Designing a minibinder against a DJ-1/PfpI family protein

The target is a DJ-1/PfpI family protein from Bacillales.

Target sequence: MKKTAILLYPQFSEYELTTALSLLMQGGKPISVISLDRNPIIGEAGLSVIADQTIDEIHVEDFDSLLLTGCMDIFKVLENHTYIDFIKNIANQEHFIIASISSSPALLAKAGLLTNKNYTVGLFEEARVNSRLFDDANYVNELVVQDGNLITALGVSFITWGVMFAKALQLEFDEGWYREGIR

Starting binder sequence: SEEEEAEEAFEKVMERLKKEFEDMFEDLRDSGASDLEVFAARQEYKHQAQSLVTWFFDLPGLEGLEPFLDQ

The predicted pose of the binder on its target:
Amino acid sequence: MKKTAILLYPQFSEYELTTALSLLMQGGKPISVISLDRNPIIGEAGLSVIADQTIDEIHVEDFDSLLLTGCMDIFKVLENHTYIDFIKNIANQEHFIIASISSSPALLAKAGLLTNKNYTVGLFEEARVNSRLFDDANYVNELVVQDGNLITALGVSFITWGVMFAKALQLEFDEGWYREGIR
Amino acid sequence: SEEEEAEEAFEKVMERLKKEFEDMFEDLRDSGASDLEVFAARQEYKHQAQSLVTWFFDLPGLEGLEPFLDQ
Repeated sequence: MKKTAILLYPQFSEYELTTALSLLMQGGKPISVISLDRNPIIGEAGLSVIADQTIDEIHVEDFDSLLLTGCMDIFKVLENHTYIDFIKNIANQEHFIIASISSSPALLAKAGLLTNKNYTVGLFEEARVNSRLFDDANYVNELVVQDGNLITALGVSFITWGVMFAKALQLEFDEGWYREGIR
Repeated sequence: SEEEEAEEAFEKVMERLKKEFEDMFEDLRDSGASDLEVFAARQEYKHQAQSLVTWFFDLPGLEGLEPFLDQ
């Protein structure tokens, strides 16, 4: 079973990440945390994570999917083309599945991966339209949008988004666990 | 200056968005959204607000400000 690539960048959303990770774990999906280097990546809630691999170390054929969480400030992440080049490179494979939530579809837009794809994104219209990153004709104002192998969602729907990702990967998991709340 | 006018227009946009979020937040509560959904919506607003501020202040020159000046 090929791995899911998890790209981390400063101030990533831990709750979006860990919810998806719990679904991947139920399905026995191998993962690799990837970033620019081996310096700690600090999430928005303060979690410190060290990448398993750097962008320079990966072999794209080891992966069949990419997980992109939101973060506190996507436009800071967008300034670093190394993230964008990685996304272009790893996603250039047949049947490659992408799960992107909240503001992170902006990374896909800059990578050219939203061309002719229906998508949603967690950005105010002012930034979405005026950044000129997105094709406005394909924007769908919905909580979760799946177009083939591309799943995009608003942050409020992070549980449904994780479930849809696990389904797209054809993993075995108990969906009811995530809908019944605290015991 | 044009920059000062654009900043004033941007501040009005941010005030409007804050009010729209407050209204949306109240609607979520009235519709029976879970505490987790309310939390996620608040976090997403913070992401969106911070990202918009960064985009606005990183604009090169006045070219990207035109939409705000036309509002």

All structures described here, and all gains, losses and neutral effects on binding, are computed estimates rather than measurements.

1. L17F + E44K is predicted to impair binding severely relative to the starting design, which serves as the baseline. Originally, binder L17 rests against target F124, while binder E44 contacts target L154 and hydrogen-bonds to the backbone of G155 and V156. The variant cannot be placed reliably on the target. Lysine cannot accept hydrogen bonds as glutamate does, but either mutation could be responsible.

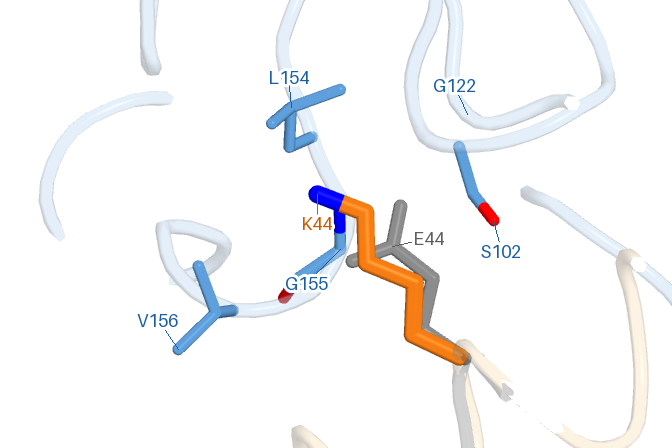
E44K, with the variant laid onto the earlier design's pose, showing the old side chain in gray, the new one in orange and target S102, G122, L154, G155 and V156 in blue. In every panel, a dashed line is a polar contact in that particular model; the text counts only contacts that most of the models share.

2. L62P is predicted to leave binding essentially unchanged. Neither leucine nor proline at this position in binder helix 3 makes lasting contact with the target. Elsewhere, binder E44 trades its hydrogen bond to target V156 for one to S102. The baseline stays.

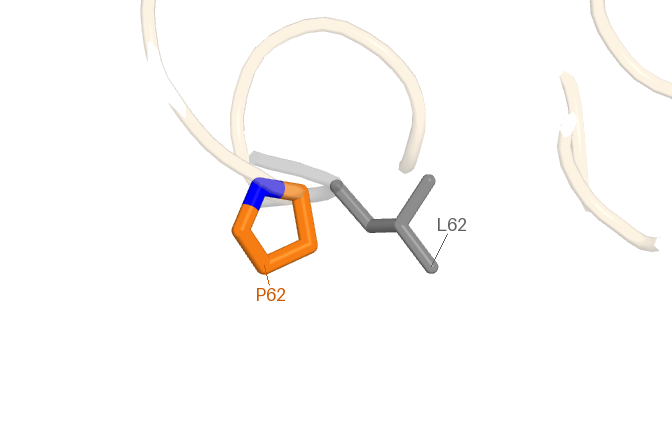
L62P, with no target residue close enough to be drawn.

3. For L36P + E44F, the prediction is greatly impaired binding. Binder L36 ordinarily lies against target F158, and phenylalanine cannot reproduce the hydrogen bonds of binder E44. Proline may also disturb helix 2. With no dependable model of the complex, these explanations cannot be separated.

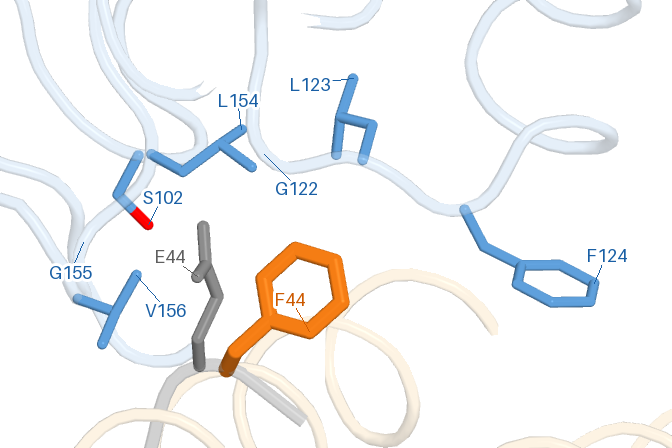
E44F near target S102, G122, L123, F124, L154, G155 and V156.

4. D58H has no appreciable predicted effect on binding. D58, in a binder loop, sits near the like-charged target E79, and histidine replaces that repulsion with a hydrogen bond. The pairing looks better but may be too exposed to solvent to matter, and it is not retained.

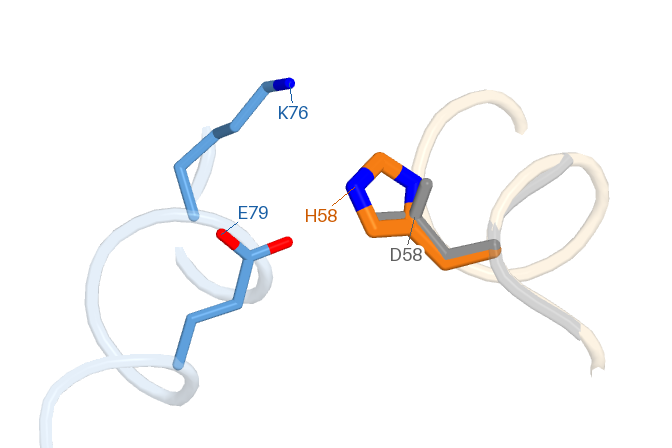
D58H beside target K76 and E79.

5. E44Y + K46I is predicted to impair binding sharply, and yields no trustworthy binding geometry. Binder K46 only grazes target M72, whereas binder E44 bonds to the target backbone. Every replacement of E44 so far accompanies a large loss, which suggests that the site suits glutamate, although a second mutation is present each time.

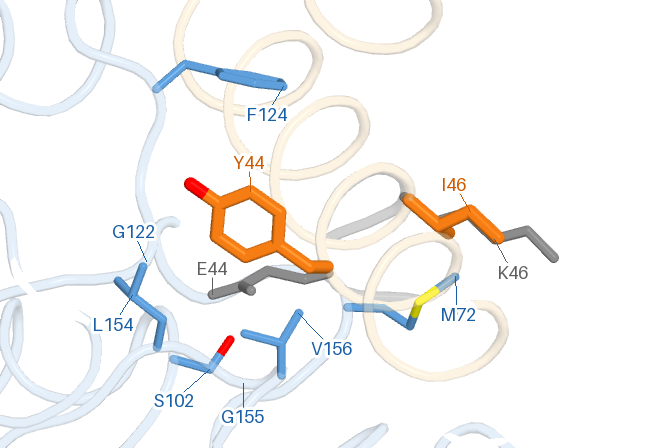
E44Y + K46I near target M72, S102, G122, F124, L154, G155 and V156.

6. A49P is predicted to impair binding severely. Binder A49 has only marginal contact with target F124, yet the variant has no well-defined position on the target. Proline lacks the backbone hydrogen that a helix needs, so it probably distorts helix 2, which supplies most of the interface.

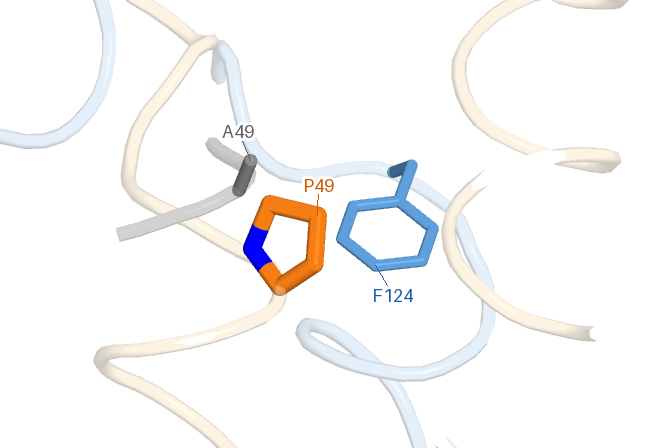
A49P beside target F124.

7. With L52Q, the models predict impaired binding. Binder L52, in helix 2, fits against target F124, E126 and A127, and glutamine merely brushes them. A polar amide seems a poor substitute for a branched hydrocarbon beside the aromatic ring and methyl group of this patch.

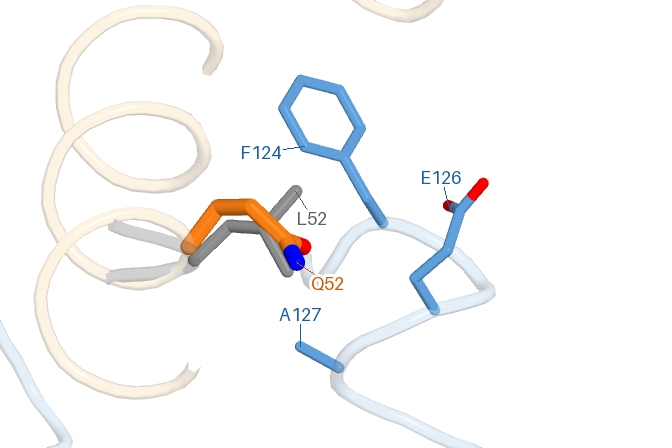
L52Q facing target F124, E126 and A127.

8. H47R is predicted to improve binding and becomes the new baseline. In helix 2, binder H47 hydrogen-bonds to target E44 and the C71 backbone, and lies against C71 and M72. Arginine forms salt bridges with target E16 and E44, hydrogen-bonds to S13, Y15 and S102, and runs alongside G70, C71 and M72. Its length, positive charge and many hydrogen-bond donors appear well matched to this acidic, polar pocket. Binder V13, R16 and E20 also gain contact with target F124. Meanwhile, the binder's own E44 loses its contacts with target L154, G155 and V156, so these are apparently dispensable once arginine is present.

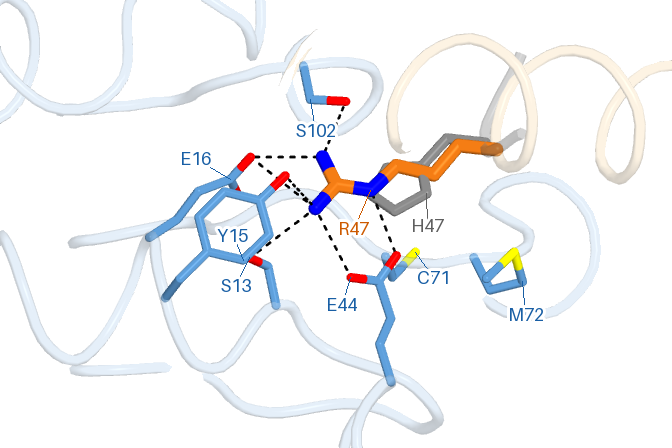
H47R among target S13, Y15, E16, E44, C71, M72 and S102.

9. L52F is predicted to impair binding. In the new baseline, binder L52 sits against target F124 and A127, but phenylalanine keeps only a glancing contact with F124. Binder Q43 also loses its hydrogen bond to target E44. Together with L52Q, this suggests that the site depends on leucine's shape, and that hydrophobicity alone is insufficient.

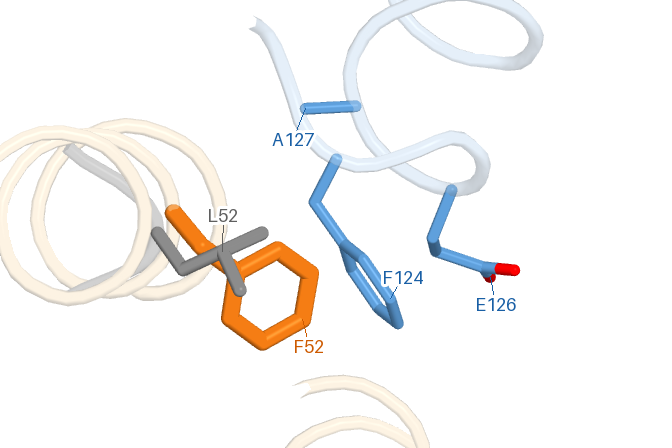
L52F facing target F124, E126 and A127.

10. Impaired binding is the prediction for E37D + T54F. Binder position 37 only skims target V156 with either acid. Binder T54, however, hydrogen-bonds to target D73 and contacts D73, F75 and K76, of which phenylalanine retains only F75. Binder Q48 also loses its hydrogen bonds to the backbone of target G122 and F124. Removing the threonine hydroxyl is a plausible cause, but neither mutation is tested alone.

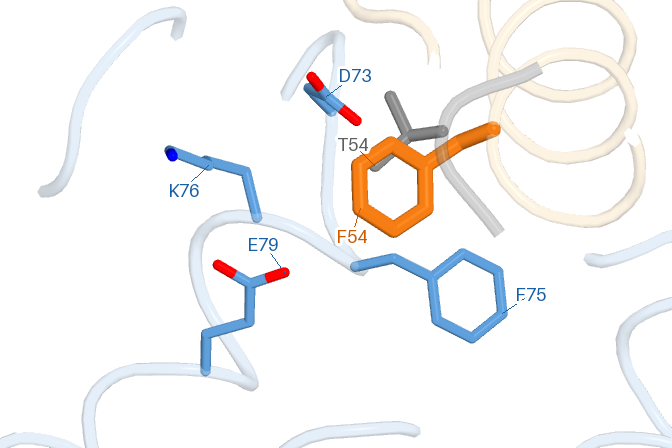
T54F near target D73, F75, K76 and E79.

11. E20Y is predicted to make little difference to binding. Both glutamate and tyrosine at this position in binder helix 1 lie against target F124, so the added aromatic ring finds no new partner. Binder S51 loses its hydrogen bond to the target I74 backbone without an evident net cost. The baseline is kept.

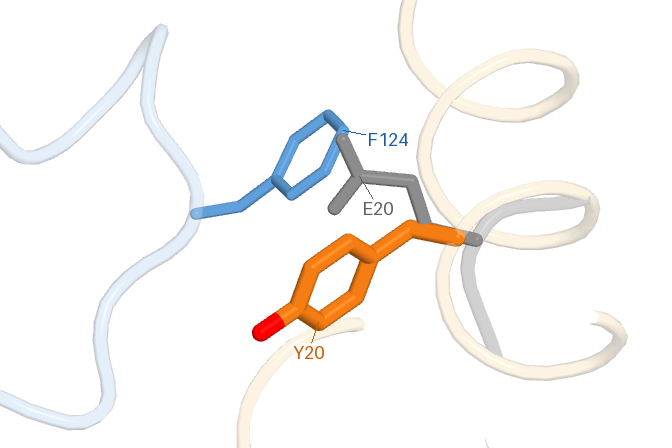
E20Y beside target F124.

12. Predicted binding remains about the same with S51G. Binder S51 hydrogen-bonds to the target I74 backbone and touches F75, whereas glycine has only faint contact with M72, D73 and F75. The serine seems to contribute little, though new contact between binder F68 and target N130 may offset its loss. Glycine is not adopted.

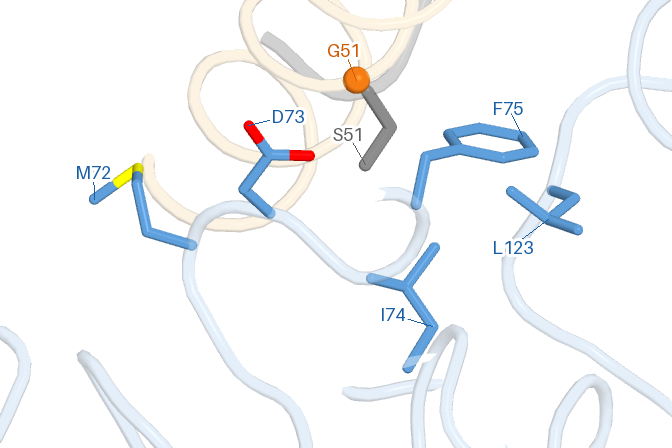
S51G near target M72, D73, I74, F75 and L123.

13. M14F + D35P is predicted to improve binding, and both mutations join H47R in the baseline. Neither binder position has persistent target contact before or after. Instead, binder L28 gains contact with target V156 and binder W55 with target F124, while binder V13, R16 and L17 lose theirs with F124. Phenylalanine might adjust how helix 1 sits within the binder, and proline is often well tolerated at the beginning of a helix, as here in helix 2. The contacts do not establish the cause, and neither mutation can be credited alone.

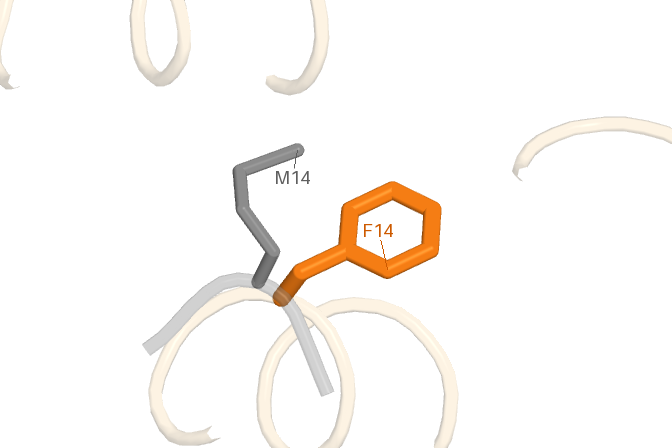
M14F, with no target residue close enough to be drawn.

14. K46P + S51A is predicted to impair binding. The local contacts hardly change: binder position 46 still grazes target M72, and position 51 still touches target F75. Farther away, binder E44 loses contact with target S102, and binder W55 with target S131. Since position 51 tolerates glycine, proline within helix 2 is the likelier cause.

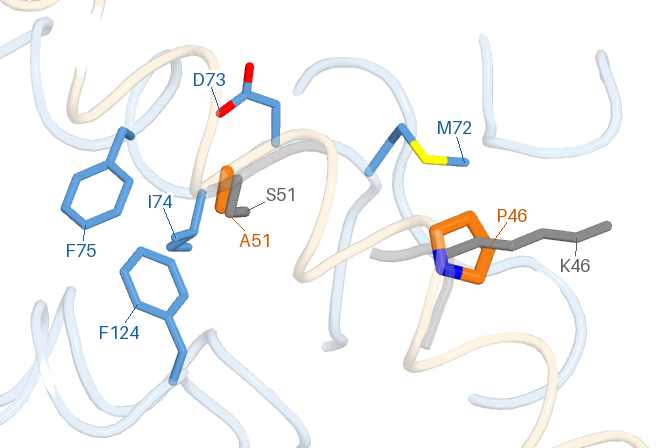
K46P + S51A near target M72, D73, I74, F75 and F124.

15. D58E is predicted to be neutral for binding. Binder D58 scarcely reaches target K76, while the longer glutamate forms a salt bridge with it. As with histidine, a new polar interaction from this loop brings no clear benefit, perhaps because water competes for it. The baseline is unchanged.

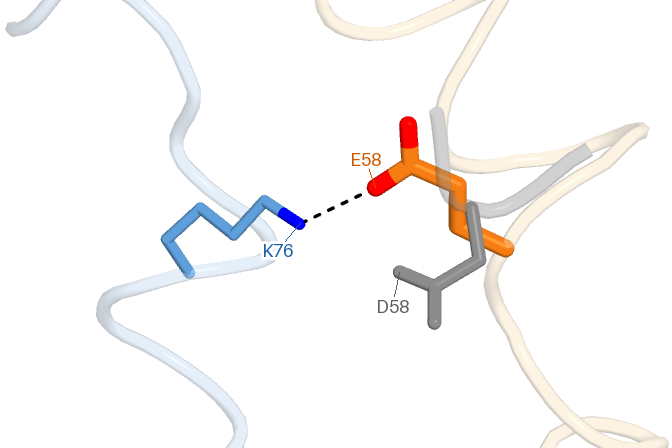
D58E beside target K76.

16. S31A neither improves nor impairs predicted binding to any notable degree. This position in binder helix 1 has no stable target contact as serine or alanine. Binder A40 loses contact with target V156 at little apparent cost, and the mutation is set aside.

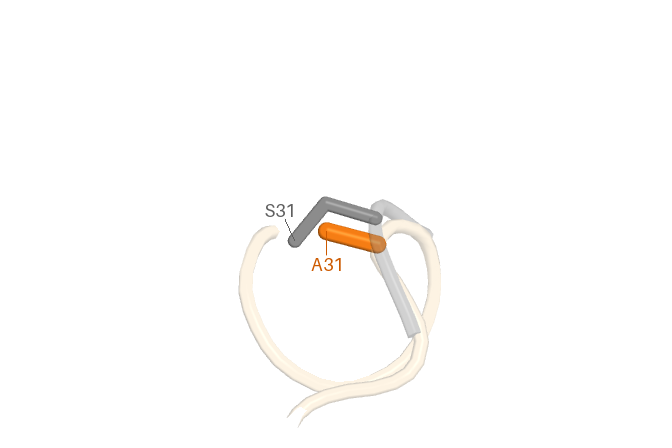
S31A, with no target residue close enough to be drawn.

17. K46P alone is predicted to impair binding. Proline, like lysine, makes only slight contact with target M72, but binder L28, E44 and L52 lose contact with target V156, S102 and F124, respectively. Helix 1 regains contact with F124, which does not compensate. A distortion of helix 2 next to binder R47 would explain the result, and K46P could by itself account for the loss in variant 14.

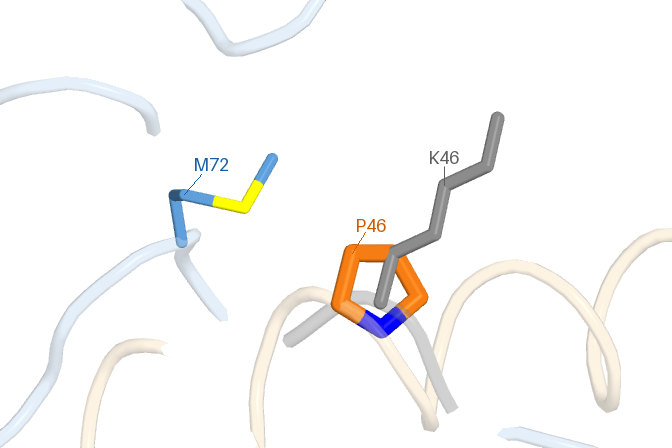
K46P beside target M72.

The best design overall is variant 13, which carries M14F + D35P + H47R and is predicted to improve binding greatly over the starting design.

Final binder sequence: SEEEEAEEAFEKVFERLKKEFEDMFEDLRDSGASPLEVFAARQEYKRQAQSLVTWFFDLPGLEGLEPFLDQ

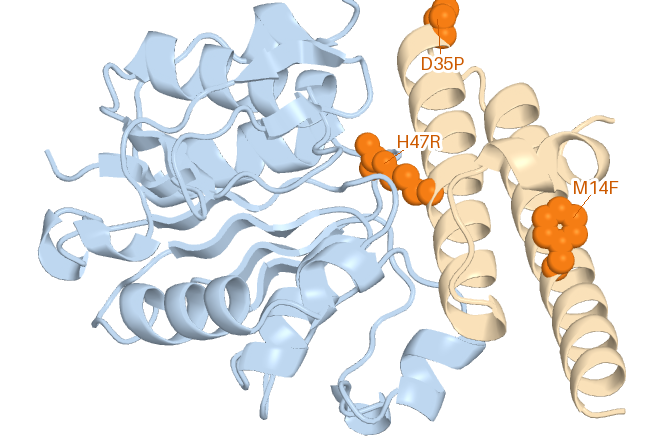
The whole final complex, with the target in pale blue, the binder in pale orange and the side chains that differ from the start as orange spheres.

For this target, the predictions favor an unbroken helix 2 presenting arginine at binder position 47, where it pairs with target E16 and E44 and hydrogen-bonds to S13, Y15 and S102. They also favor leucine at position 52, against target F124. Less directly, they support keeping binder E44 near target S102 and G155, the hydroxyl of binder T54 near target D73, and the F14 and P35 pair.

In the final model, binder Q48 supplies an amide for the backbone of target G122 and F124, and binder W55 spreads a large aromatic surface over target F75, F124, A127, N130 and S131. Binder F39 meets target Y15, and the small A40 and A41 fit against target V156. These residues are not varied, so their value is inferred from contacts alone.

The predictions argue against proline inside helix 2 at positions 46 and 49, and against glutamine or phenylalanine at position 52. Lysine or aromatic residues at position 44, and phenylalanine at position 54, are suspect but appear only in paired mutations. The changes tried at positions 20, 31, 58 and 62, and glycine at 51, offer little predicted gain, even when they add a hydrogen bond or salt bridge.